# Nanobody design against a Vibrio tetratricopeptide repeat protein

The target is a tetratricopeptide repeat protein from Vibrio, or possibly one domain of it. The site combines helical residues, both hydrophobic and polar, with neighbouring loops that carry hydroxyl, acidic and hydrophobic side chains. The binder is a 124-residue nanobody (VHH). Every structure and binding effect described here is a computer prediction, with no measurement behind it.

Target sequence: MDNVEFHLAKAVIHYLSEEYADAESIFEKLSSDGNLEGRYHLASMHILSLTSKSSVRKGIELYQSAAESGHVNSQVELGNIYYEDIYRRPNLKKAKHWFARSPHIMINI

Starting nanobody: QVQLVESGGGLVQAGDSLRLACAASGITFSKYLMGWFRQAPGKEREYIARISPKGDITYYADSVKGRYTISRDNAKNTAYLQMNSLKPEDTANYYCAAVSVDFGAINVGRYDYWGQGTQVTVSS

Folding the sequences together gives this model.
Amino acid sequence: MDNVEFHLAKAVIHYLSEEYADAESIFEKLSSDGNLEGRYHLASMHILSLTSKSSVRKGIELYQSAAESGHVNSQVELGNIYYEDIYRRPNLKKAKHWFARSPHIMINI
Amino acid sequence: QVQLVESGGGLVQAGDSLRLACAASGITFSKYLMGWFRQAPGKEREYIARISPKGDITYYADSVKGRYTISRDNAKNTAYLQMNSLKPEDTANYYCAAVSVDFGAINVGRYDYWGQGTQVTVSS
Repeated sequence: MDNVEFHLAKAVIHYLSEEYADAESIFEKLSSDGNLEGRYHLASMHILSLTSKSSVRKGIELYQSAAESGHVNSQVELGNIYYEDIYRRPNLKKAKHWFARSPHIMINI
Repeated sequence: QVQLVESGGGLVQAGDSLRLACAASGITFSKYLMGWFRQAPGKEREYIARISPKGDITYYADSVKGRYTISRDNAKNTAYLQMNSLKPEDTANYYCAAVSVDFGAINVGRYDYWGQGTQVTVSS
């Protein structure tokens, strides 16, 4: 827990300094270790195209994995992506599925 | 107040080039990912291109790859879309959009701001 919190803080410092490759490396390690918050942030970096490794497909896959494990913000973002589909075709069935599973959503829907 | 204002649209012939600009105000432009979209009459809005906040990473839809180039000038708070080898099927209203890359931003799967659009018409 302390090590996870320390690594998250380091990644955020890199991110705020626009050192995106370094932030990405830390979030990748956290994600591979099963940390859902790290996976969520890594997915967001892929969607926002912040590094040369960024990929919308990978971002969606990471959100999917975290959302299936109950990570609420990942469920919301996956719903947003399928609802708006600014990166691919809309899929309202999938959007409704993920919004419905999020206990804290619907503020913006 | 945030404004995105597209310009550079018009009527051109097939094979011509056009350069669109998207002038931004009311945001810290270097903190935004910029995108271009288009919508032809009777069709869904189509993603075209996006560019990272620093301008070093770009993505293109297959329909325009090799013909369109997205760029940005952060000193002028402006994003650009260079469109070459235009075809009649490129006829559409073209929109720029912006999403914040600030840490902790939510709803990153949607763009925060949209322009009003600029019409491009390509006659054969």

Residues are numbered sequentially along each chain, so nanobody positions do not follow a standard antibody scheme. Each round makes one or more substitutions in the parent, the best design so far, and compares the result with it.

## Round 1: Gly109Ser

Gly109Ser, in CDR3, has a positive predicted effect. Glycine offers only a backbone hydrogen bond to target Glu77. Serine keeps that bond, adds a second to the same glutamate and packs against target Ile81. A small hydroxyl side chain plausibly suits this spot because it can donate to the carboxylate while needing little room. The variant becomes the parent.

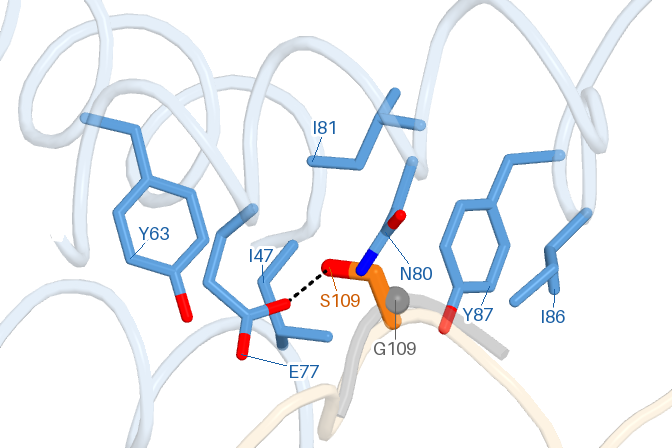
Gly109Ser near target Glu77, Asn80 and Ile81, with the old side chain in gray, the new one in orange and target residues in blue. Throughout, dashed lines are the polar contacts of just the one model drawn; the text follows the consensus of the predictions, so the two can differ.

## Round 2: Leu33Asn

With Leu33Asn in CDR1, computed binding goes down sharply. The leucine packs against target Leu48, whereas asparagine forms a hydrogen bond to that residue's backbone and loses the packing. One polar bond apparently cannot make up for the hydrophobic contact, and the parent keeps Leu33.

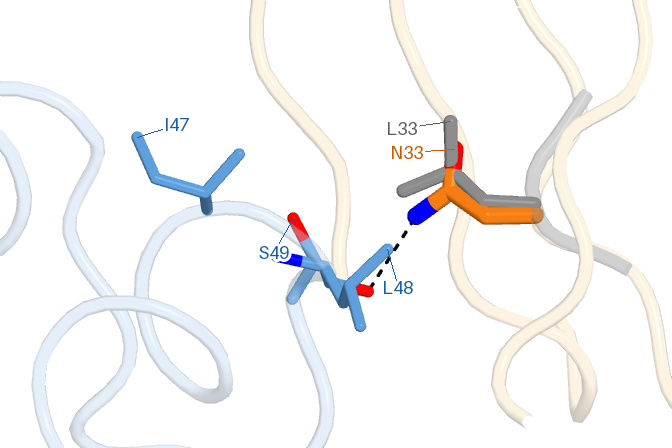
Leu33Asn beside target Ile47, Leu48 and Ser49.

## Round 3: Leu33Pro

Leu33Pro, at the same CDR1 position, brings a large predicted loss. The variant cannot be placed reliably on the target, so there are no new contacts to interpret. Proline has less reach toward target Leu48, restricts the backbone and lacks an amide hydrogen, any of which could contribute. It is not carried forward.

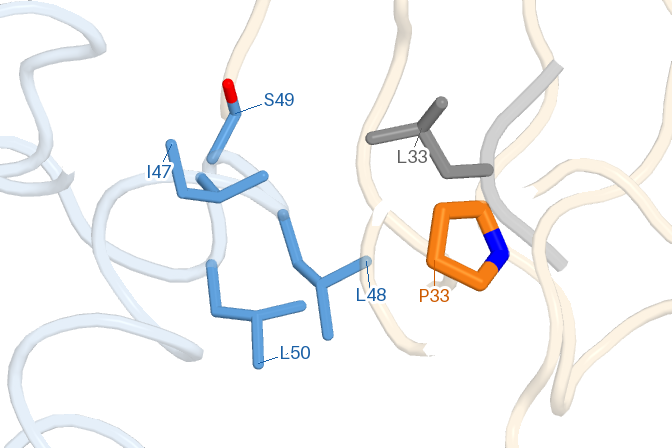
Leu33Pro with target Ile47, Leu48, Ser49 and Leu50.

## Round 4: Ser109Tyr

Ser109Tyr in CDR3 leaves computed binding about the same. Both of the serine's hydrogen bonds to target Glu77 disappear. The tyrosine instead lies against target Ile47, Ile81, Asp85, Ile86 and Tyr87, and hydrogen-bonds to Asp85. Nearby, binder Val108 gains contact with target Ile47, while binder Arg110 stops packing against target Glu84. The broader footprint seems only to offset what is given up, so Ser109 stays.

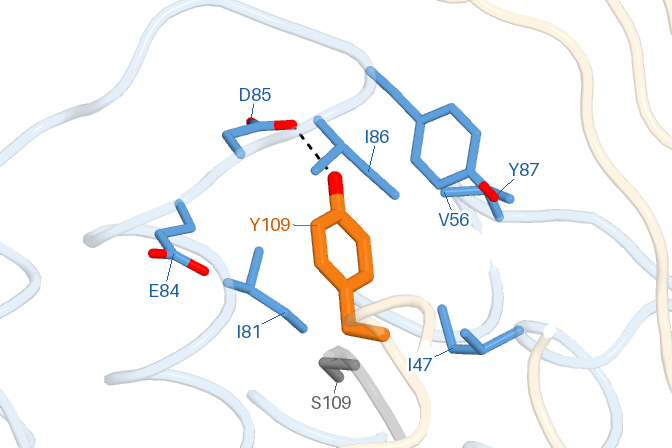
Ser109Tyr among target Ile47, Ile81, Asp85, Ile86 and Tyr87.

## Round 5: Tyr111Ser

The CDR3 substitution Tyr111Ser gives a poorer predicted binder. Tyrosine rests on target Ile86, and serine makes no consistent contact with the target. A short, polar side chain probably leaves this hydrophobic loop residue less well covered. The parent is unchanged.

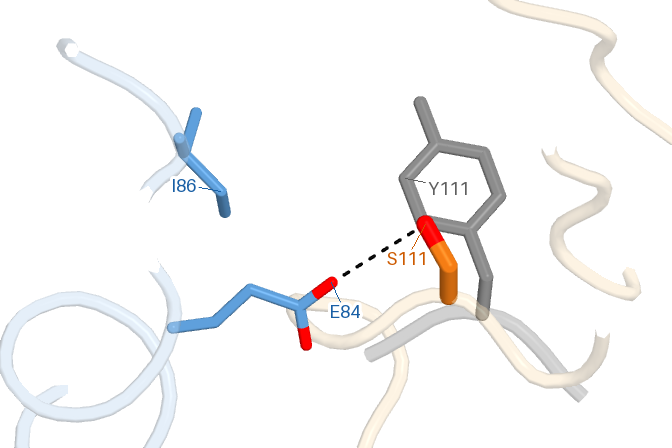
Tyr111Ser near target Glu84 and Ile86.

## Round 6: Ile106Ala

For Ile106Ala, also in CDR3, the predicted effect is neutral. Isoleucine only grazes target Tyr40 and Glu77, and alanine retains just a faint contact with Glu77. This side chain appears to contribute little to the interface, so trimming it neither costs nor gains much. The parent keeps Ile106.

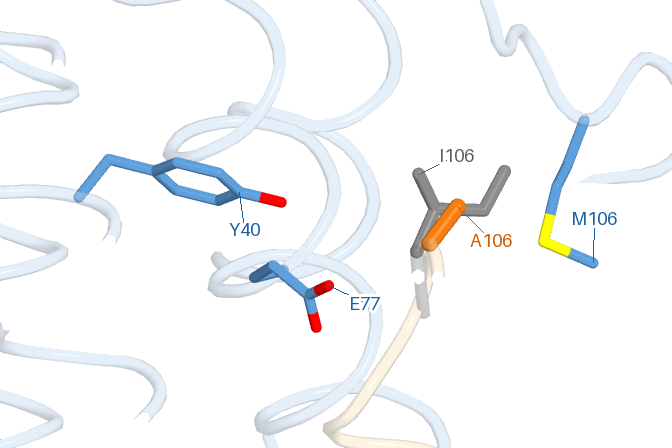
Ile106Ala near target Tyr40 and Glu77.

## Round 7: Arg50Gln/Val99Ile/Ile106Val

Arg50Gln/Val99Ile/Ile106Val, one change in CDR2 and two in CDR3, lowers computed binding. Binder Arg50 hydrogen-bonds to the backbone of target Ile47, and both bonds to and packs against target Tyr87. Glutamine keeps the backbone bond and adds one to target Ser49, but no longer reaches Tyr87. Binder Ile99 packs on target Leu48 as valine does, and binder Val106 has no lasting target contact.

Losing target Tyr87 is a plausible cause, although the combined change does not isolate it. None of the three substitutions is kept.

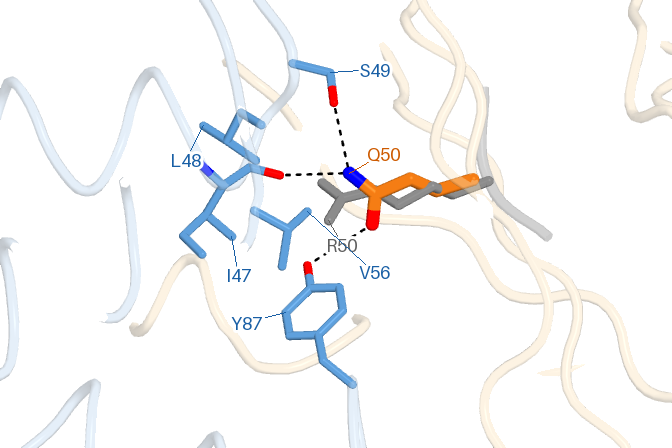
Arg50Gln with target Ile47, Ser49 and Tyr87.

## Round 8: Arg50Met

Arg50Met alone, in CDR2, has a strongly negative predicted effect. No dependable bound arrangement emerges for the variant. Methionine is long and flexible like arginine, but it cannot donate the side-chain hydrogen bonds made to target Tyr87 and the Ile47 backbone. Length alone therefore seems insufficient here, and Arg50 stays.

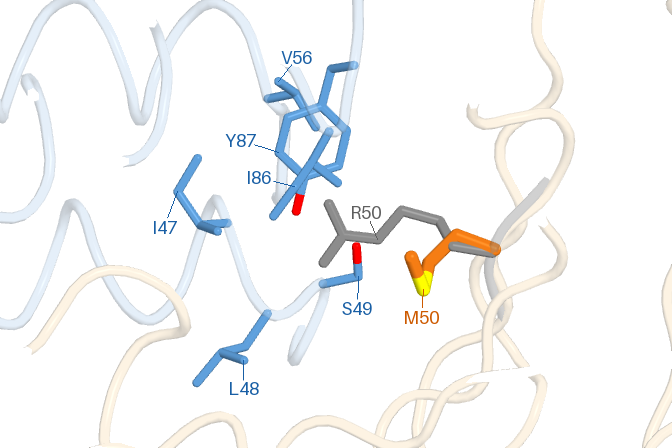
Arg50Met, laid onto the parent's pose, with target Ile47, Ser49 and Tyr87.

## Round 9: Ser52Gln

Computed binding falls steeply with Ser52Gln in CDR2. The serine barely brushes target Ser49. Glutamine hydrogen-bonds to the backbone of target Leu48 and Ser49 and packs against target Leu50, while binder Pro53 loses its own contact with Leu50. The larger side chain may displace CDR2 from its seat on this target loop, outweighing the new bonds. The parent retains serine.

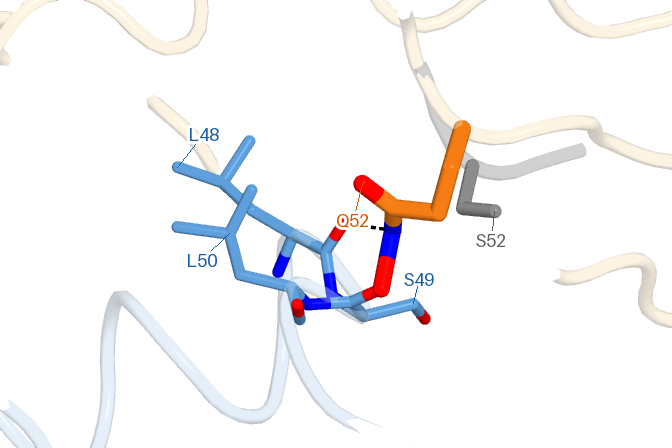
Ser52Gln against target Leu48, Ser49 and Leu50.

## Round 10: Phe103Val/Arg110Glu/Tyr111Arg

The CDR3 combination Phe103Val/Arg110Glu/Tyr111Arg is a much poorer predicted binder. In the parent, Phe103 sits against target Val12, Tyr15, Phe27 and His41. Binder Arg110 packs on target Asn80 and Glu84 and forms a salt bridge with the latter, and binder Tyr111 covers target Ile86.

The variant's position on the target is too uncertain to assign contacts. Shrinking an aromatic anchor, reversing a paired charge and placing a charge beside isoleucine could each do harm, but their effects cannot be separated. All three are dropped.

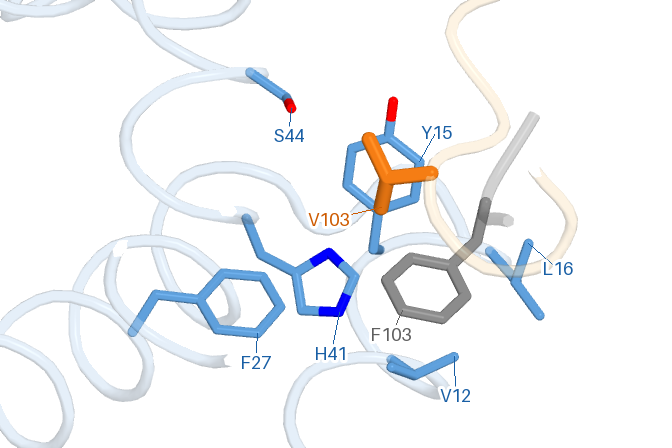
Phe103Val among target Val12, Tyr15, Phe27 and His41.

## Round 11: Leu33Arg

Leu33Arg in CDR1 brings a predicted gain. Arginine preserves the packing on target Leu48 and adds hydrogen bonds to target Tyr87 and the backbone of target Ile47 and Leu48. Binder Arg50 gives up its own bond to the Ile47 backbone. Elsewhere, binder Arg45 gains a salt bridge with target Asp85, and binder Lys54 packs against target Glu18.

Together with the asparagine and proline results, this suggests that position 33 needs enough hydrocarbon length to cover target Leu48, with polar bonds helping once that is provided. The variant becomes the parent.

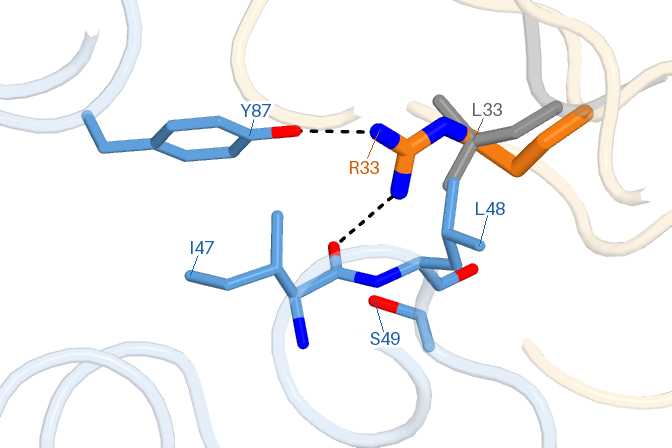
Leu33Arg with target Ile47, Leu48 and Tyr87.

## Round 12: Ile57Ala

Ile57Ala, in CDR2, causes a large predicted loss. Isoleucine lies across target Ser49, Thr51 and Ser52, while alanine makes only glancing contact with the first two. In this parent, the short side chain apparently cannot bridge the gap to the target loop. Ile57 remains.

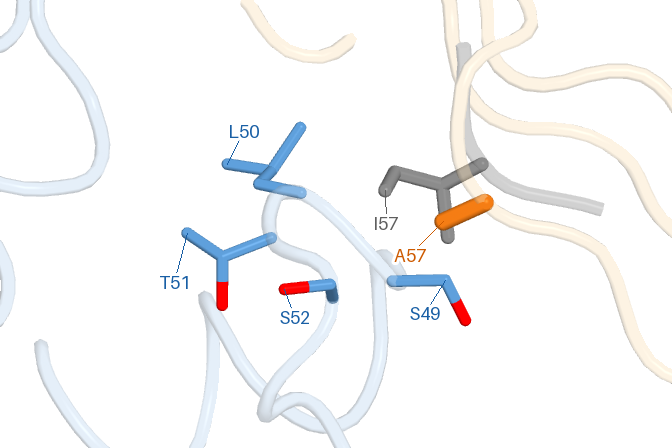
Ile57Ala beside target Ser49, Thr51 and Ser52.

## Round 13: Lys54Ser/Asn107Leu/Val108Phe

With Lys54Ser/Asn107Leu/Val108Phe, spanning CDR2 and CDR3, the predicted effect is strongly negative. The parent's Lys54 packs on target Glu18 and bonds to its backbone. Binder Asn107 hydrogen-bonds to target Asn80, binder Val108 packs on target Ser44 and Leu48, and both use their backbones to bond to target Glu77.

No trustworthy pose is found for the variant. Lost polar contacts or crowding by phenylalanine are possible explanations, but neither is tested separately. The parent stands.

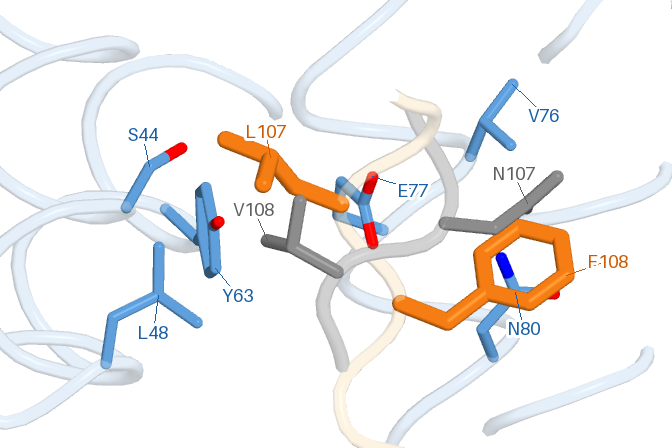
Val108Phe and Asn107Leu near target Ser44, Leu48, Glu77 and Asn80.

## Round 14: Ser52Gly/Ile57Ala/Tyr111Ile

Ser52Gly/Ile57Ala/Tyr111Ile, two changes in CDR2 and one in CDR3, makes a better predicted binder. Binder Gly52 only skims target Ser49, as the serine does. Binder Ala57 now packs against target Ser49 and Thr51, though it lacks isoleucine's contact with target Ser52. Binder Ile111 touches target Ile86 more lightly than tyrosine.

The surrounding contacts shift too. Binder Arg33 and Arg50 gain packing on target Tyr87, and binder Pro53 on target Tyr20. Binder Tyr47 leaves target Tyr87, binder Val99 leaves target Leu48, and the salt bridge from binder Arg45 to target Asp85 is lost.

Since Ile57Ala alone is a large predicted loss in the same parent, its effect depends on the accompanying changes. Glycine may let CDR2 settle close enough for alanine to pack, but no single substitution can be credited. All three pass into the new parent.

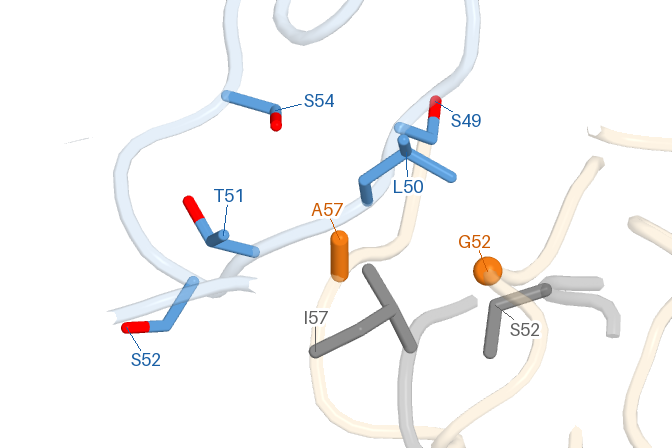
Ile57Ala and Ser52Gly beside target Ser49, Leu50, Thr51 and Ser52.

## Round 15: Arg50Ile/Pro53Thr/Val108His

Computed binding goes far down with Arg50Ile/Pro53Thr/Val108His, in CDR2 and CDR3. Binder Ile50 still packs on target Tyr87, but Thr53 only grazes target Tyr20 and Leu50, where proline sits firmly. Binder His108 keeps valine's packing and backbone bond with target Glu77. It trades contact with target Ile47 and Ile81 for Ser44 and Leu48, and loses a backbone bond to target Tyr87.

Binder Arg33, Asn107 and Ser109 also lose packing, on target Tyr87, Asn80 and Glu84 respectively. New contacts, including a salt bridge from binder Lys31 to target Glu18, do not appear to compensate. The fit seems disturbed in several places, with no one substitution identifiable as the cause, and the set is discarded.

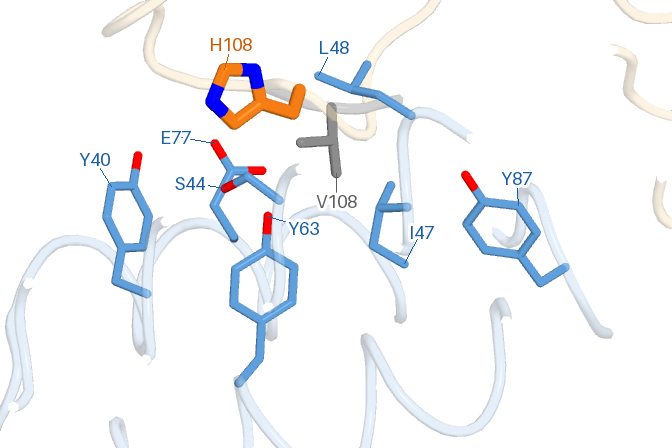
Val108His among target Ser44, Ile47, Leu48, Glu77 and Tyr87.

## Round 16: Asn107Asp

Asn107Asp in CDR3 has a negative predicted effect. The backbone hydrogen bond to target Glu77 survives, but packing on target Asn80 is lost and the new carboxylate sits close to that of Glu77. Because the two side chains are nearly the same shape, charge repulsion is the likely reason. Asn107 is retained.

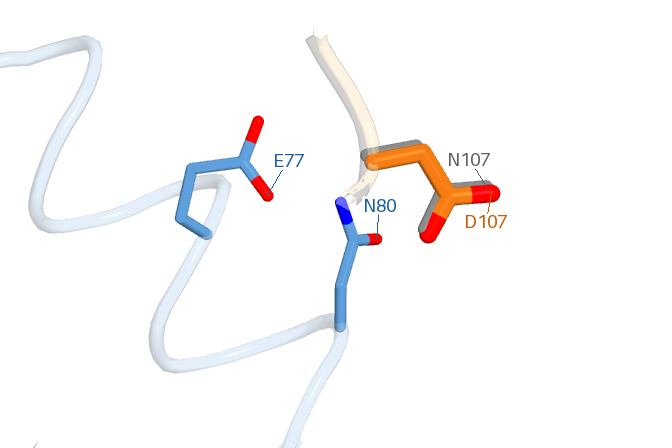
Asn107Asp next to target Glu77 and Asn80.

## Round 17: Ser109Tyr

In the current parent, the CDR3 substitution Ser109Tyr gives a predicted loss. The serine now packs against target Glu84 and Ile86, whereas tyrosine contacts target Ile81, Glu84 and Tyr87. Binder Arg33 and Arg50 both lose their packing on Tyr87, and binder Val108 its packing on target Glu77. In exchange, binder Arg33, Tyr47 and Val101 pick up target Ser49, Tyr87 and Leu48 respectively.

The same substitution is neutral in round 4, before the two arginines share target Tyr87. The bulky ring may now disrupt that arrangement, and Ser109 stays.

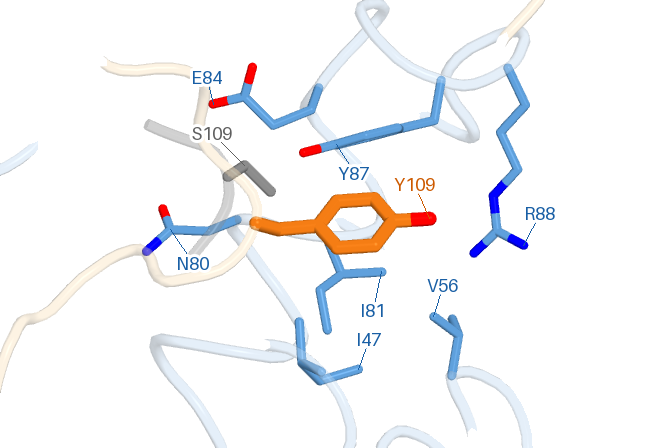
Ser109Tyr near target Ile81, Glu84 and Tyr87.

## The best design

The best design is the round 14 variant, which carries Leu33Arg/Ser52Gly/Ile57Ala/Gly109Ser/Tyr111Ile. It is a far better predicted binder than the starting nanobody, and its interface is modelled with confidence.

Final nanobody: QVQLVESGGGLVQAGDSLRLACAASGITFSKYRMGWFRQAPGKEREYIARIGPKGDATYYADSVKGRYTISRDNAKNTAYLQMNSLKPEDTANYYCAAVSVDFGAINVSRIDYWGQGTQVTVSS

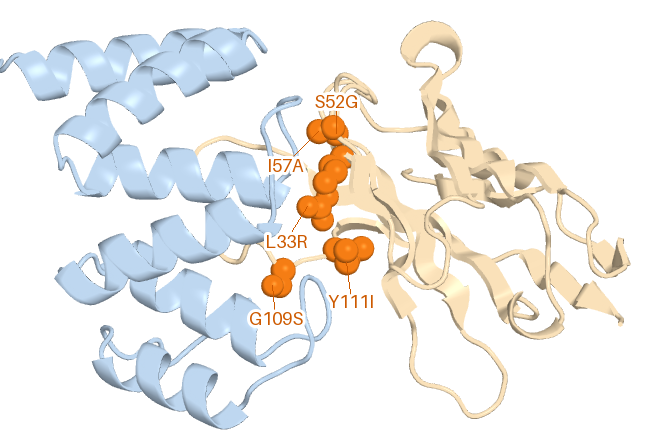
The final complex, with the target in pale blue, the binder in pale orange and the side chains that differ from the start as orange spheres.

## What this target wants from a binder

The predictions favor long side chains with hydrogen-bonding tips around target Ile47, Leu48 and Tyr87. Binder Arg33 supplies both packing and polar bonds, and binder Arg50 adds packing on Tyr87. Asparagine or proline at 33 and methionine at 50 are strongly disfavored.

In CDR2, the predictions favor a small residue at 52 over glutamine, with Pro53 resting on target Tyr20 and Leu50 and Lys54 engaging target Glu18. Position 57 needs to reach target Ser49 and Thr51. Isoleucine does so, while alanine succeeds only in combination with Gly52 and Ile111.

In CDR3, they favor a neutral amide at 107, with no negative charge beside target Glu77, and a small serine at 109. Position 111 fares better with a sizeable, largely hydrophobic side chain than with serine, while 106 tolerates trimming. Binder Phe103 covers target Val12, Tyr15 and His41, and binder Val108 fits against target Ile47 and Ile81, although neither is tested alone. Binder Val101 bonds through its backbone to target Tyr15, and framework Phe37 and Tyr47 cover target Ile86.

Overall, the predictions favor substitutions that add hydrogen bonds while preserving existing packing, and disfavor bulk that pushes neighbouring residues off the target.